User: The target is a DinB family protein from an Ignavibacteria bacterium: MAAKFRKGVKGALLDEYQNAVNDLKKNISDINETDLKIISGHKTSNKDCVSVQSVLTHVVLCGYNYMTMIDIHKGNSDSPWPKRVFFNTIKEYNSALDRMFDHTVKTFDKVAESEMYEPDPAKKILTGWGQLYDYEQLMEHAIVHISRHRRQIQKFIQDRK

The starting design is a 68-residue minibinder: MLEEFLDSLPPEERELAEAVVEKLSEFGPSEKVLLNHAKGAVAEGYSAEEFLERFGSRNPNFDFDFDF

Folding the sequences together gives this model.
């Protein structure tokens, strides 16, 4: 049987983001509750990324933040920013990652294929860190962001040996 | 609305919110959008120093010192 893929550029980017979520879930599957909270000795630029737990919370939060930026861009200037949530189990983080991805799919149901590429800076999404993205660029950012944090978690686990 | 929000904040959070408003205003967003971004940064818990250090990075995913 052929694998089922989403259509278009939007579909391809959503499929890649789903793959990145699944890869992260696979890489954390054996982490127990004690190992989840261990503070890494590695320096990081983000104080919220000092343990597997804090990195996973950060990934989930950022996944929702990107969708809030889209909501603001589409005219909901009052769209609320999501709250940071810490969980105590890998099972809870797996569920949170799945909900974050489902929310992303739902948000992109409002984005037409023709809207994905936008060369005009005046029509781009304003990010909270001062960059102007079209929808393709924002999704590319999200995919690389979660994949980078997957590698960070692998490093934390490896360094515990 | 914006000034009322700023006046409601402790000094450290006010410093952050002012930095966000100053930097993002260059892009020409409405006051409501600026206010909402300022609220987001305060909720994230950045310091003004952390925000300014990260702001305007060409592509933060290729700058491994920054997480967005």
């Amino acid at each position: 049987m052929a694998a089922k893929f989403r259509k278009g550029v939007k579909g391809a980017l959503l499929d890649e983001y789903q793959n990145a979520v699944n890869d992260l879930k696979k890489n954390i599957s054996d982490i127990n509750e004690t190992d989840l909270k261990i503070i890494s000795g590695h320096k990081t630029s983000n104080k919220d990324c000092v343990s597997v737990q804090s990195v996973l919370t950060h990934v989930v939060l950022c996944g929702y933040n990107y969708m809030t930026m889209i909501d603001i861009h589409k005219g909901n200037s009052d769209s609320p920013w999501p709250k940071r949530v810490f969980f105590n189990t890998i099972k809870e983080y797996n569920s949170a990652l799945d909900r974050m991805f489902d929310h992303t799919v739902k948000t992109f149901d409002k984005v037409a294929e023709s809207e994905m590429y936008e060369p005009d800076p005046a029509k781009k999404i304003l990010t909270g860190w001062g960059q102007l993205y079209d929808y393709e660029q924002l999704m590319e950012h999200a995919i690389v962001h979660i994949s980078r944090h997957r590698r960070q978690i692998q490093k934390f686990i490896q360094d515990r040996k | 609305m914006l000034e009322e929000f700023l006046d409601s904040l402790p000094p450290e959070e006010r410093e952050l919110a002012e930095a966000v408003v100053e930097k993002l205003s260059e892009f020409g967003p409405s006051e409501k959008v600026l206010l909402n971004h300022a609220k987001g940064a305060v909720a994230e818990g950045y310091s003004a120093e952390e925000f300014l250090e990260r702001f305007g990075s060409r592509n933060p995913n290729f700058d491994f010192d920054f997480d967005f």

Where does it sit?

Expert: It spans the target's I72 and S77–R84 stretch, the L126–L132 segment, and a helix bearing H141 and H145. All structures and effects on binding here are computed predictions, not measurements. Each variant is compared with the template, the best design so far. Substituted residues are the binder's, and the partners named for them are the target's.

User: What do N36→I, H37→L and G40→A do?

Expert: In the third helix, N36 hydrogen-bonds to S77, S79 and W81, H37 rests on W81, and G40 grazes it. The variant is predicted to weaken binding greatly, with no reliable placement. Isoleucine cannot make asparagine's side-chain hydrogen bonds, which may contribute.

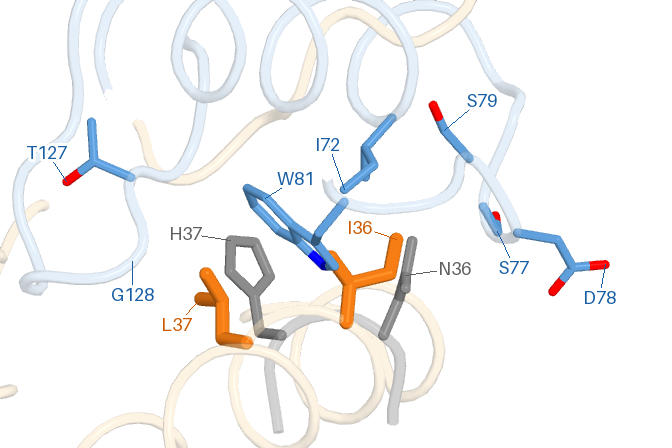
N36→I and H37→L overlaid on the template's pose near S77 and W81, with old side chains gray, new ones orange and target residues blue. Throughout, dashed lines are the polar contacts of just the one model drawn; a bond that most other predictions lack is treated as absent in the text.

User: And H37→N, R58→T and P60→W?

Expert: H37 lies against W81, while in the binder's tail R58's backbone bonds to Q131 and P60 skims H141. Predicted binding is far weaker. The pose is too uncertain to show why.

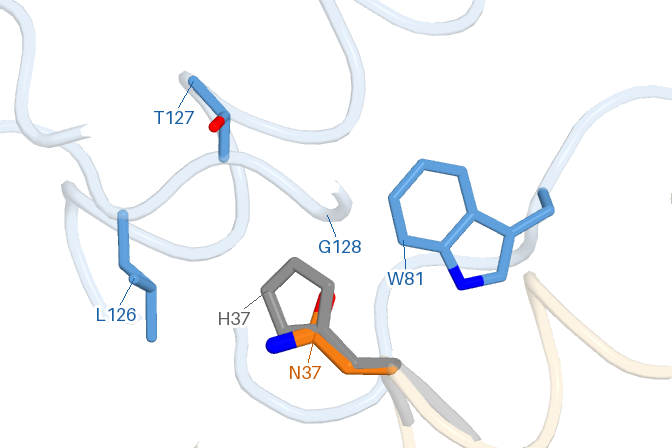
H37→N overlaid on the template's pose near W81 and T127.

User: What about E44→I, S57→N and F68→K?

Expert: E44 bonds to N65 and forms a salt bridge with R84, S57's backbone bonds to Q131, and terminal F68 brushes H141 and its neighbours. These substitutions are predicted to weaken binding sharply, leaving no dependable pose. Losing E44's polar side chain is one possible cause.

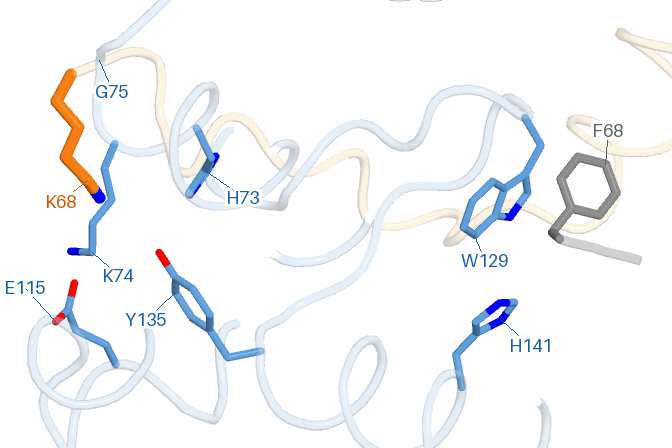
F68→K overlaid on the template's pose near W129 and H141.

User: How do F27→H, S57→L and N59→P fare?

Expert: F27, in the second helix, covers L126, G130 and L132. S57 has its Q131 bond, and N59 has only glancing contacts. Predicted binding is essentially unchanged. H27 keeps the same partners, suggesting another flat ring can serve here. L57 loses the bond, while P59 meets H141.

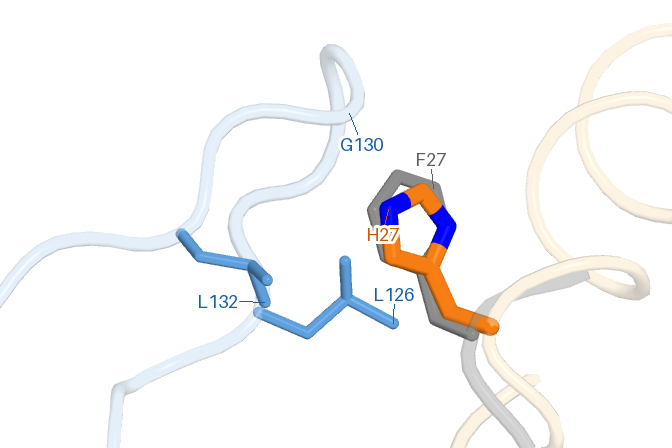
F27→H beside L126, G130 and L132.

User: And L24→Q, F27→Y and D67→E?

Expert: L24 and F27 both lean on L126, and D67 hovers near N46 and R148. A large loss of binding is predicted, with no trustworthy pose. Added polarity may suit the greasy L126 patch poorly.

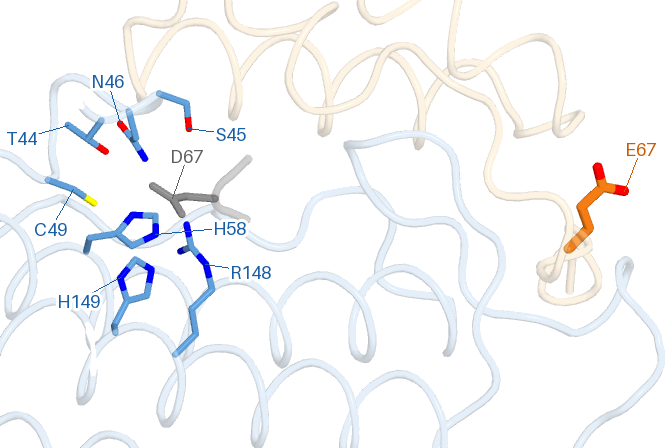
D67→E overlaid on the template's pose near N46 and R148.

User: What about F55→L with F64→D?

Expert: F55, in the fourth helix, sits on W129 and G130, while F64 has no regular partner. The pair is predicted to weaken binding. The binder shifts and D64 bonds to H149, but L55 keeps only W129, and backbone bonds to K47, W129 and Q131 disappear. Those losses may outweigh the gain.

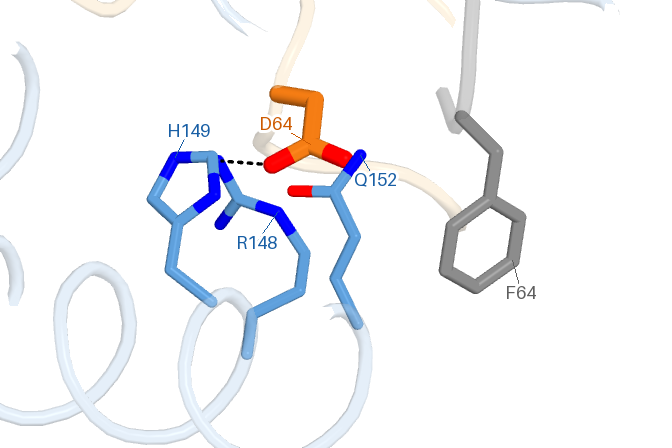
F64→D near R148 and H149, with the old binder overlaid on the new pose.

User: And R54→M, R58→G and N61→D?

Expert: R54 bonds to S45's backbone, R58's backbone to Q131, and N61 to H141 while touching V144 and H145. This combination is predicted to strengthen binding and becomes the template. M54 and G58 make little contact, but D61 bonds to Y66 and H141 and, through its backbone, to H58, H145 and H149. A short carboxylate plausibly suits this histidine cluster, although its effect is not isolated.

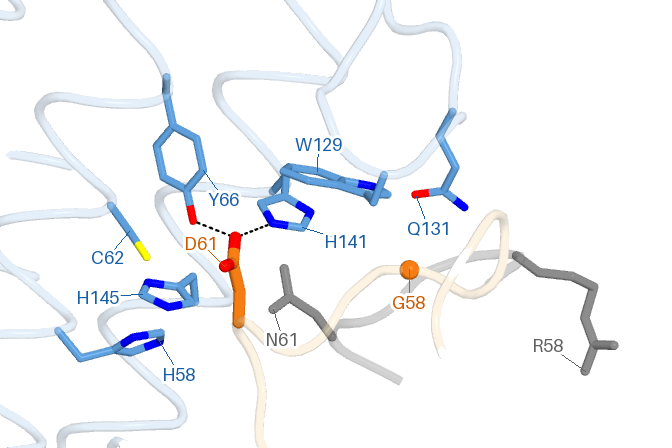
N61→D and R58→G near Y66, Q131 and H141, with the old binder overlaid on the new pose.

User: What happens with E44→N, F55→L and F64→D?

Expert: E44 bonds to N65 and R84, F55 covers W129 and G130, and F64 grazes R148. The prediction is no real change in binding, so the template stays. In a shifted pose, N44 keeps N65, touches L61 and makes backbone bonds with P82 and R84. That may offset L55 and D64 having no lasting contact.

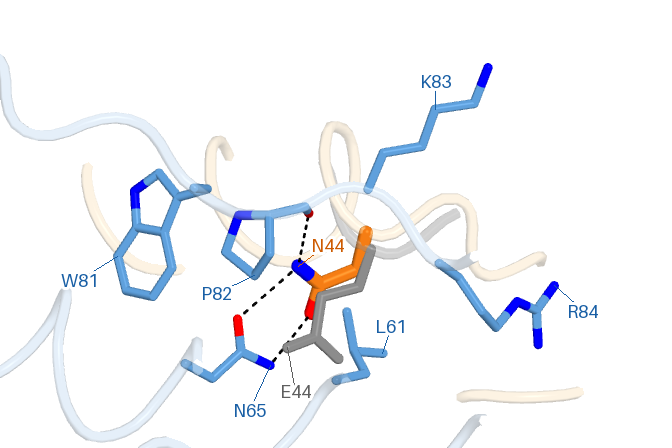
E44→N near N65, P82 and R84, with the old binder overlaid on the new pose.

User: And N36→Q with F55→L?

Expert: N36 bonds to the S77–W81 loop, and F55 rests on W129 and G130. Together they are predicted to weaken binding. Q36 retains most of the bonds and reaches I72, but L55 loses G130 and binder H37 leaves W81. Reduced aromatic packing may be the cost.

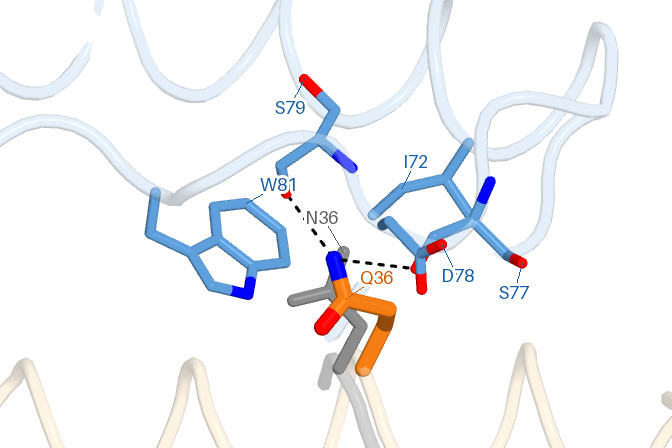
N36→Q beside I72, S77 and W81.

User: What about V33→I, G58→R and D61→N?

Expert: V33 contacts I72 and S77, G58 skims W129 and Q131, and D61 engages the histidines. Modelled binding falls steeply. The binder moves, I33 loses its partners and N61 merely brushes R148. This fits a role for the carboxylate, though position 33 could matter too.

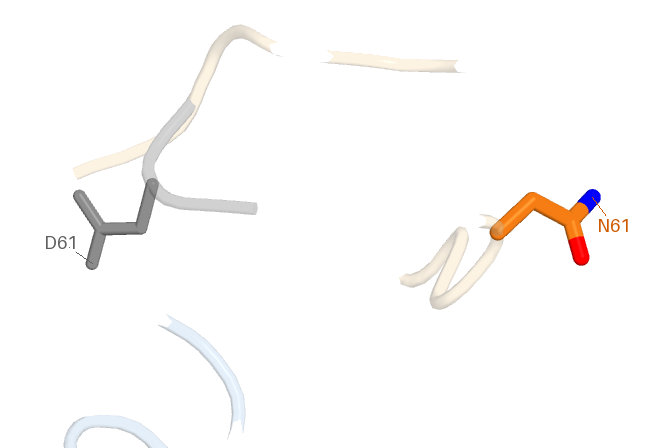
D61→N with the old binder overlaid on the new pose and no target residue close enough to draw.

User: And D61→E with D63→P?

Expert: D61 holds its histidine network, and D63 bonds to T44 and Q152. The variant is predicted to weaken binding severely. E61 only lies against W129 and H145, and P63 makes neither bond. Charge alone seems insufficient, so side-chain length or tail shape probably counts.

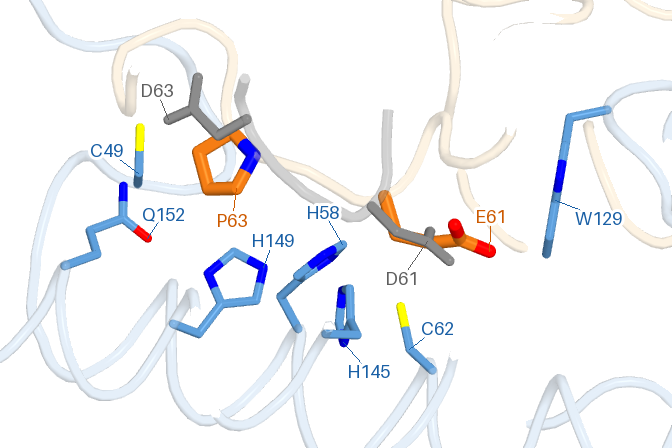
D61→E and D63→P near W129, H145 and Q152.

User: How about G40→M, F55→W and G58→M?

Expert: G40 is just within reach of W81, G58 of W129 and Q131, and F55 covers W129 and G130. Much weaker binding is predicted, and no credible pose emerges. All three side chains grow, so crowding is plausible.

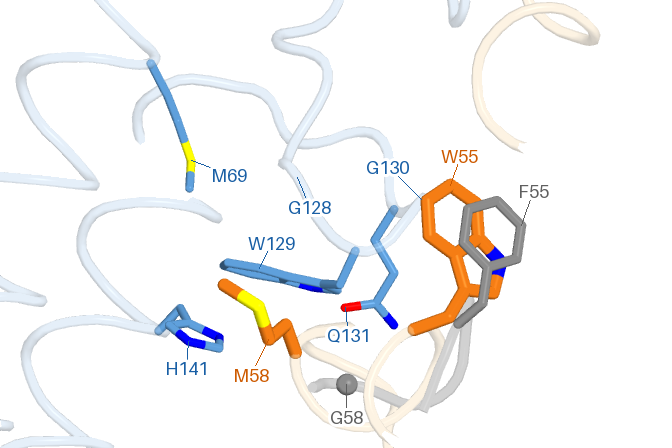
F55→W and G58→M overlaid on the template's pose near W129 and Q131.

User: And K32→F, G40→A and F64→Y?

Expert: K32 lies along S77 and D78, with G40 grazing W81 and F64 grazing R148. These too are predicted to weaken binding greatly. F32 reaches I72 and A40 meets W81, but Y64 finds no partner and binder V33 loses I72 and S77. The new bulk may displace existing packing.

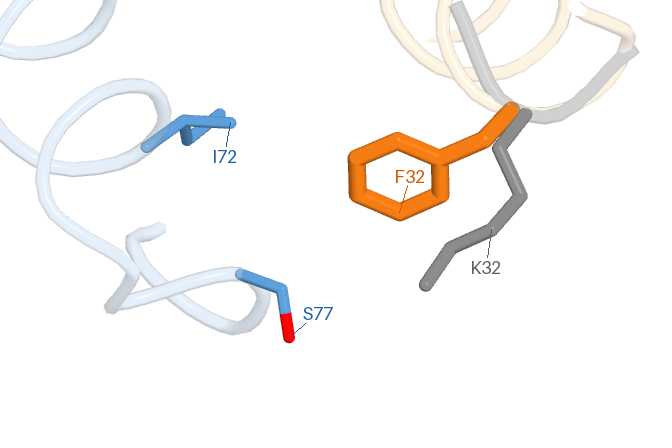
K32→F near I72 and S77, with the old binder overlaid on the new pose.

User: What do F27→Q, N59→Y and D61→N do?

Expert: F27 covers L126, G130 and L132, N59 skims W129 and H141, and D61 bonds among the histidines. Predicted binding weakens. In a shifted pose, Q27 keeps its neighbours and Y59 settles on H141, V144, H145 and R148, but N61 disengages. Tyrosine apparently cannot make up for the aspartate network.

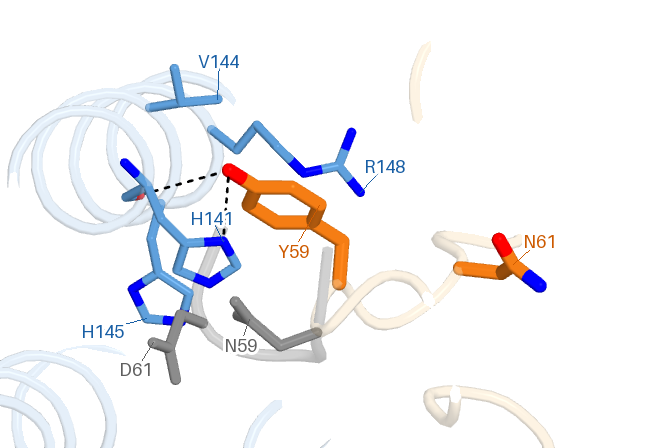
N59→Y and D61→N near H141 and H145, with the old binder overlaid on the new pose.

User: And V33→L, N36→L and E44→R?

Expert: V33 touches I72 and S77, N36 bonds to the S77–W81 loop, and E44 to N65 and R84. The trio is predicted to weaken binding. The pose shifts, L33 moves to L126, and L36 meets I72 but loses its side-chain bonds. R44 only touches L61, perhaps because a positive charge is unwelcome beside R84.

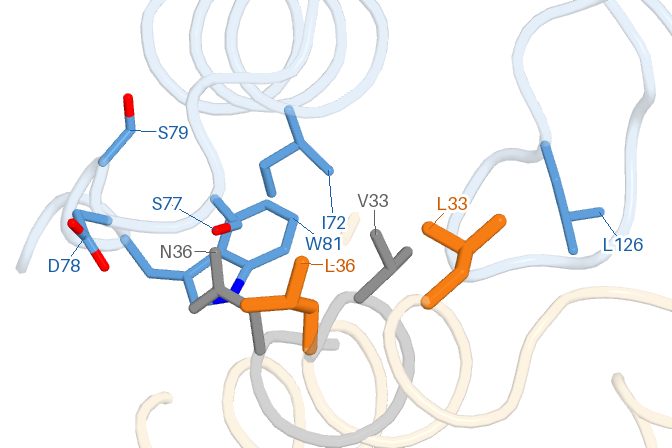
N36→L and V33→L near I72, S77 and L126.

User: What about E26→K, N36→Q and E44→N?

Expert: E26 has no regular partner, N36 bonds to the S77–W81 loop, and E44 to N65 and R84. Stronger binding is predicted, making this the template. The binder shifts, K26 stays free and Q36 keeps only a contact with I72. N44 again engages L61, N65, P82 and R84, a likely anchor. Neither Q36 nor N44 brought a net gain earlier, alongside F55→L, so context seems to matter.

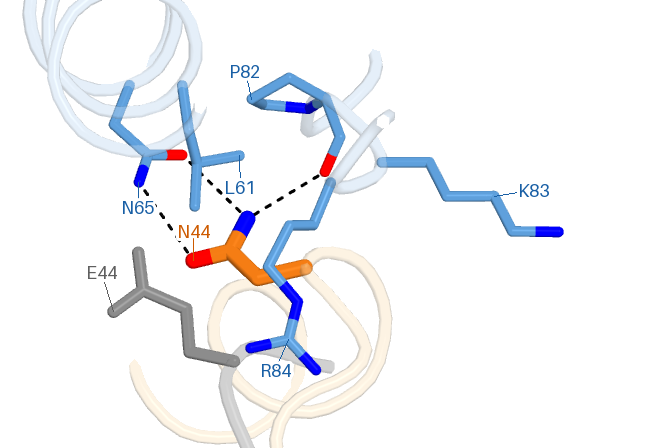
E44→N beside N65, P82 and R84.

User: And F27→H, M54→N and F64→N?

Expert: F27 now lies on W129 and G130, M54 brushes N46 and D48, and F64 touches Q152. This variant is predicted to weaken binding. In another pose, N54 bonds to N46, but H27 loses W129 and N64 makes only faint contacts. Histidine at 27, tolerated earlier, may fit this template less well, or the other substitutions may be responsible.

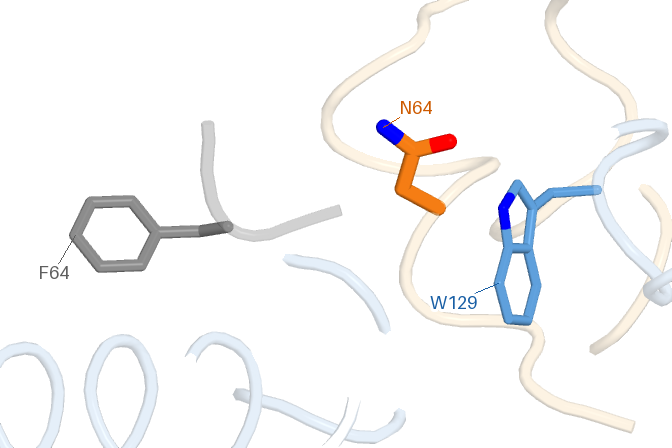
F64→N near W129, with the old binder overlaid on the new pose.

User: What about H37→W with D67→N?

Expert: H37 bonds to L126's backbone and touches T127, while D67 has no lasting contact. The pair is predicted to strengthen binding and becomes the template. The pose shifts, and W37 spreads across L126, T127 and G128. N67 tucks against C62, Y66 and W129, bonding to N65, Y66 and H141, while binder D61 now pairs with R148. The broad ring probably suits the strand, and the neutral amide the partly aromatic pocket, though their effects cannot be separated.

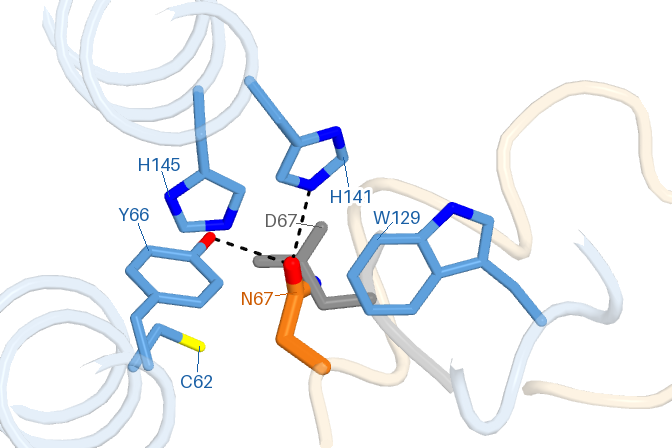
D67→N among C62, Y66, W129 and H141.

User: Which design is best overall?

Expert: That variant, which carries E26→K, N36→Q, H37→W, E44→N, R54→M, R58→G, N61→D and D67→N. It is predicted to bind far more strongly than the start, with a confidently modelled interface.

Its sequence is: MLEEFLDSLPPEERELAEAVVEKLSKFGPSEKVLLQWAKGAVANGYSAEEFLEMFGSGNPDFDFDFNF

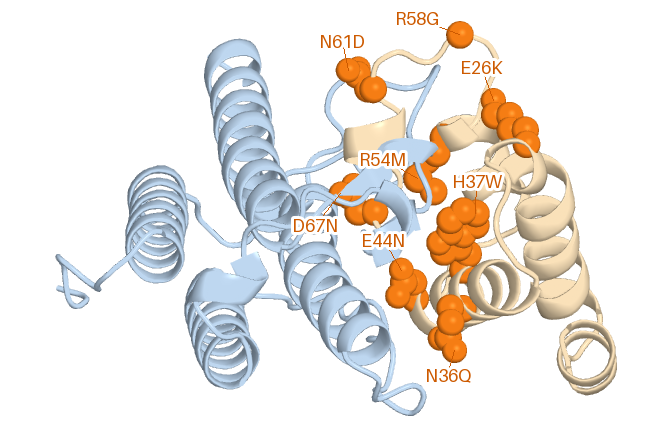
The final complex, with the target pale blue, the binder pale orange and side chains that differ from the start as orange spheres.

User: So what does this target want from a binder?

Expert: The predictions favor aromatic rings at binder positions 27 and 37, covering the target's L126–G130, and a short amide at 44 to meet N65 and the P82 and R84 backbone. In the tail, they favor aspartate at 61, finally paired with R148, and asparagine at 67, bonding to Y66 and H141. Binder F62, F64 and F68 add packing on the target's W129, H141–R148 helix and W81, respectively, while binder E49, E50 and E53 form salt bridges with target K47 and R84.

The predictions discourage replacing D61 or F55, enlarging G40, and putting isoleucine or arginine at 44. Every variant changes several residues and the pose often moves, so these preferences are inferences from combinations.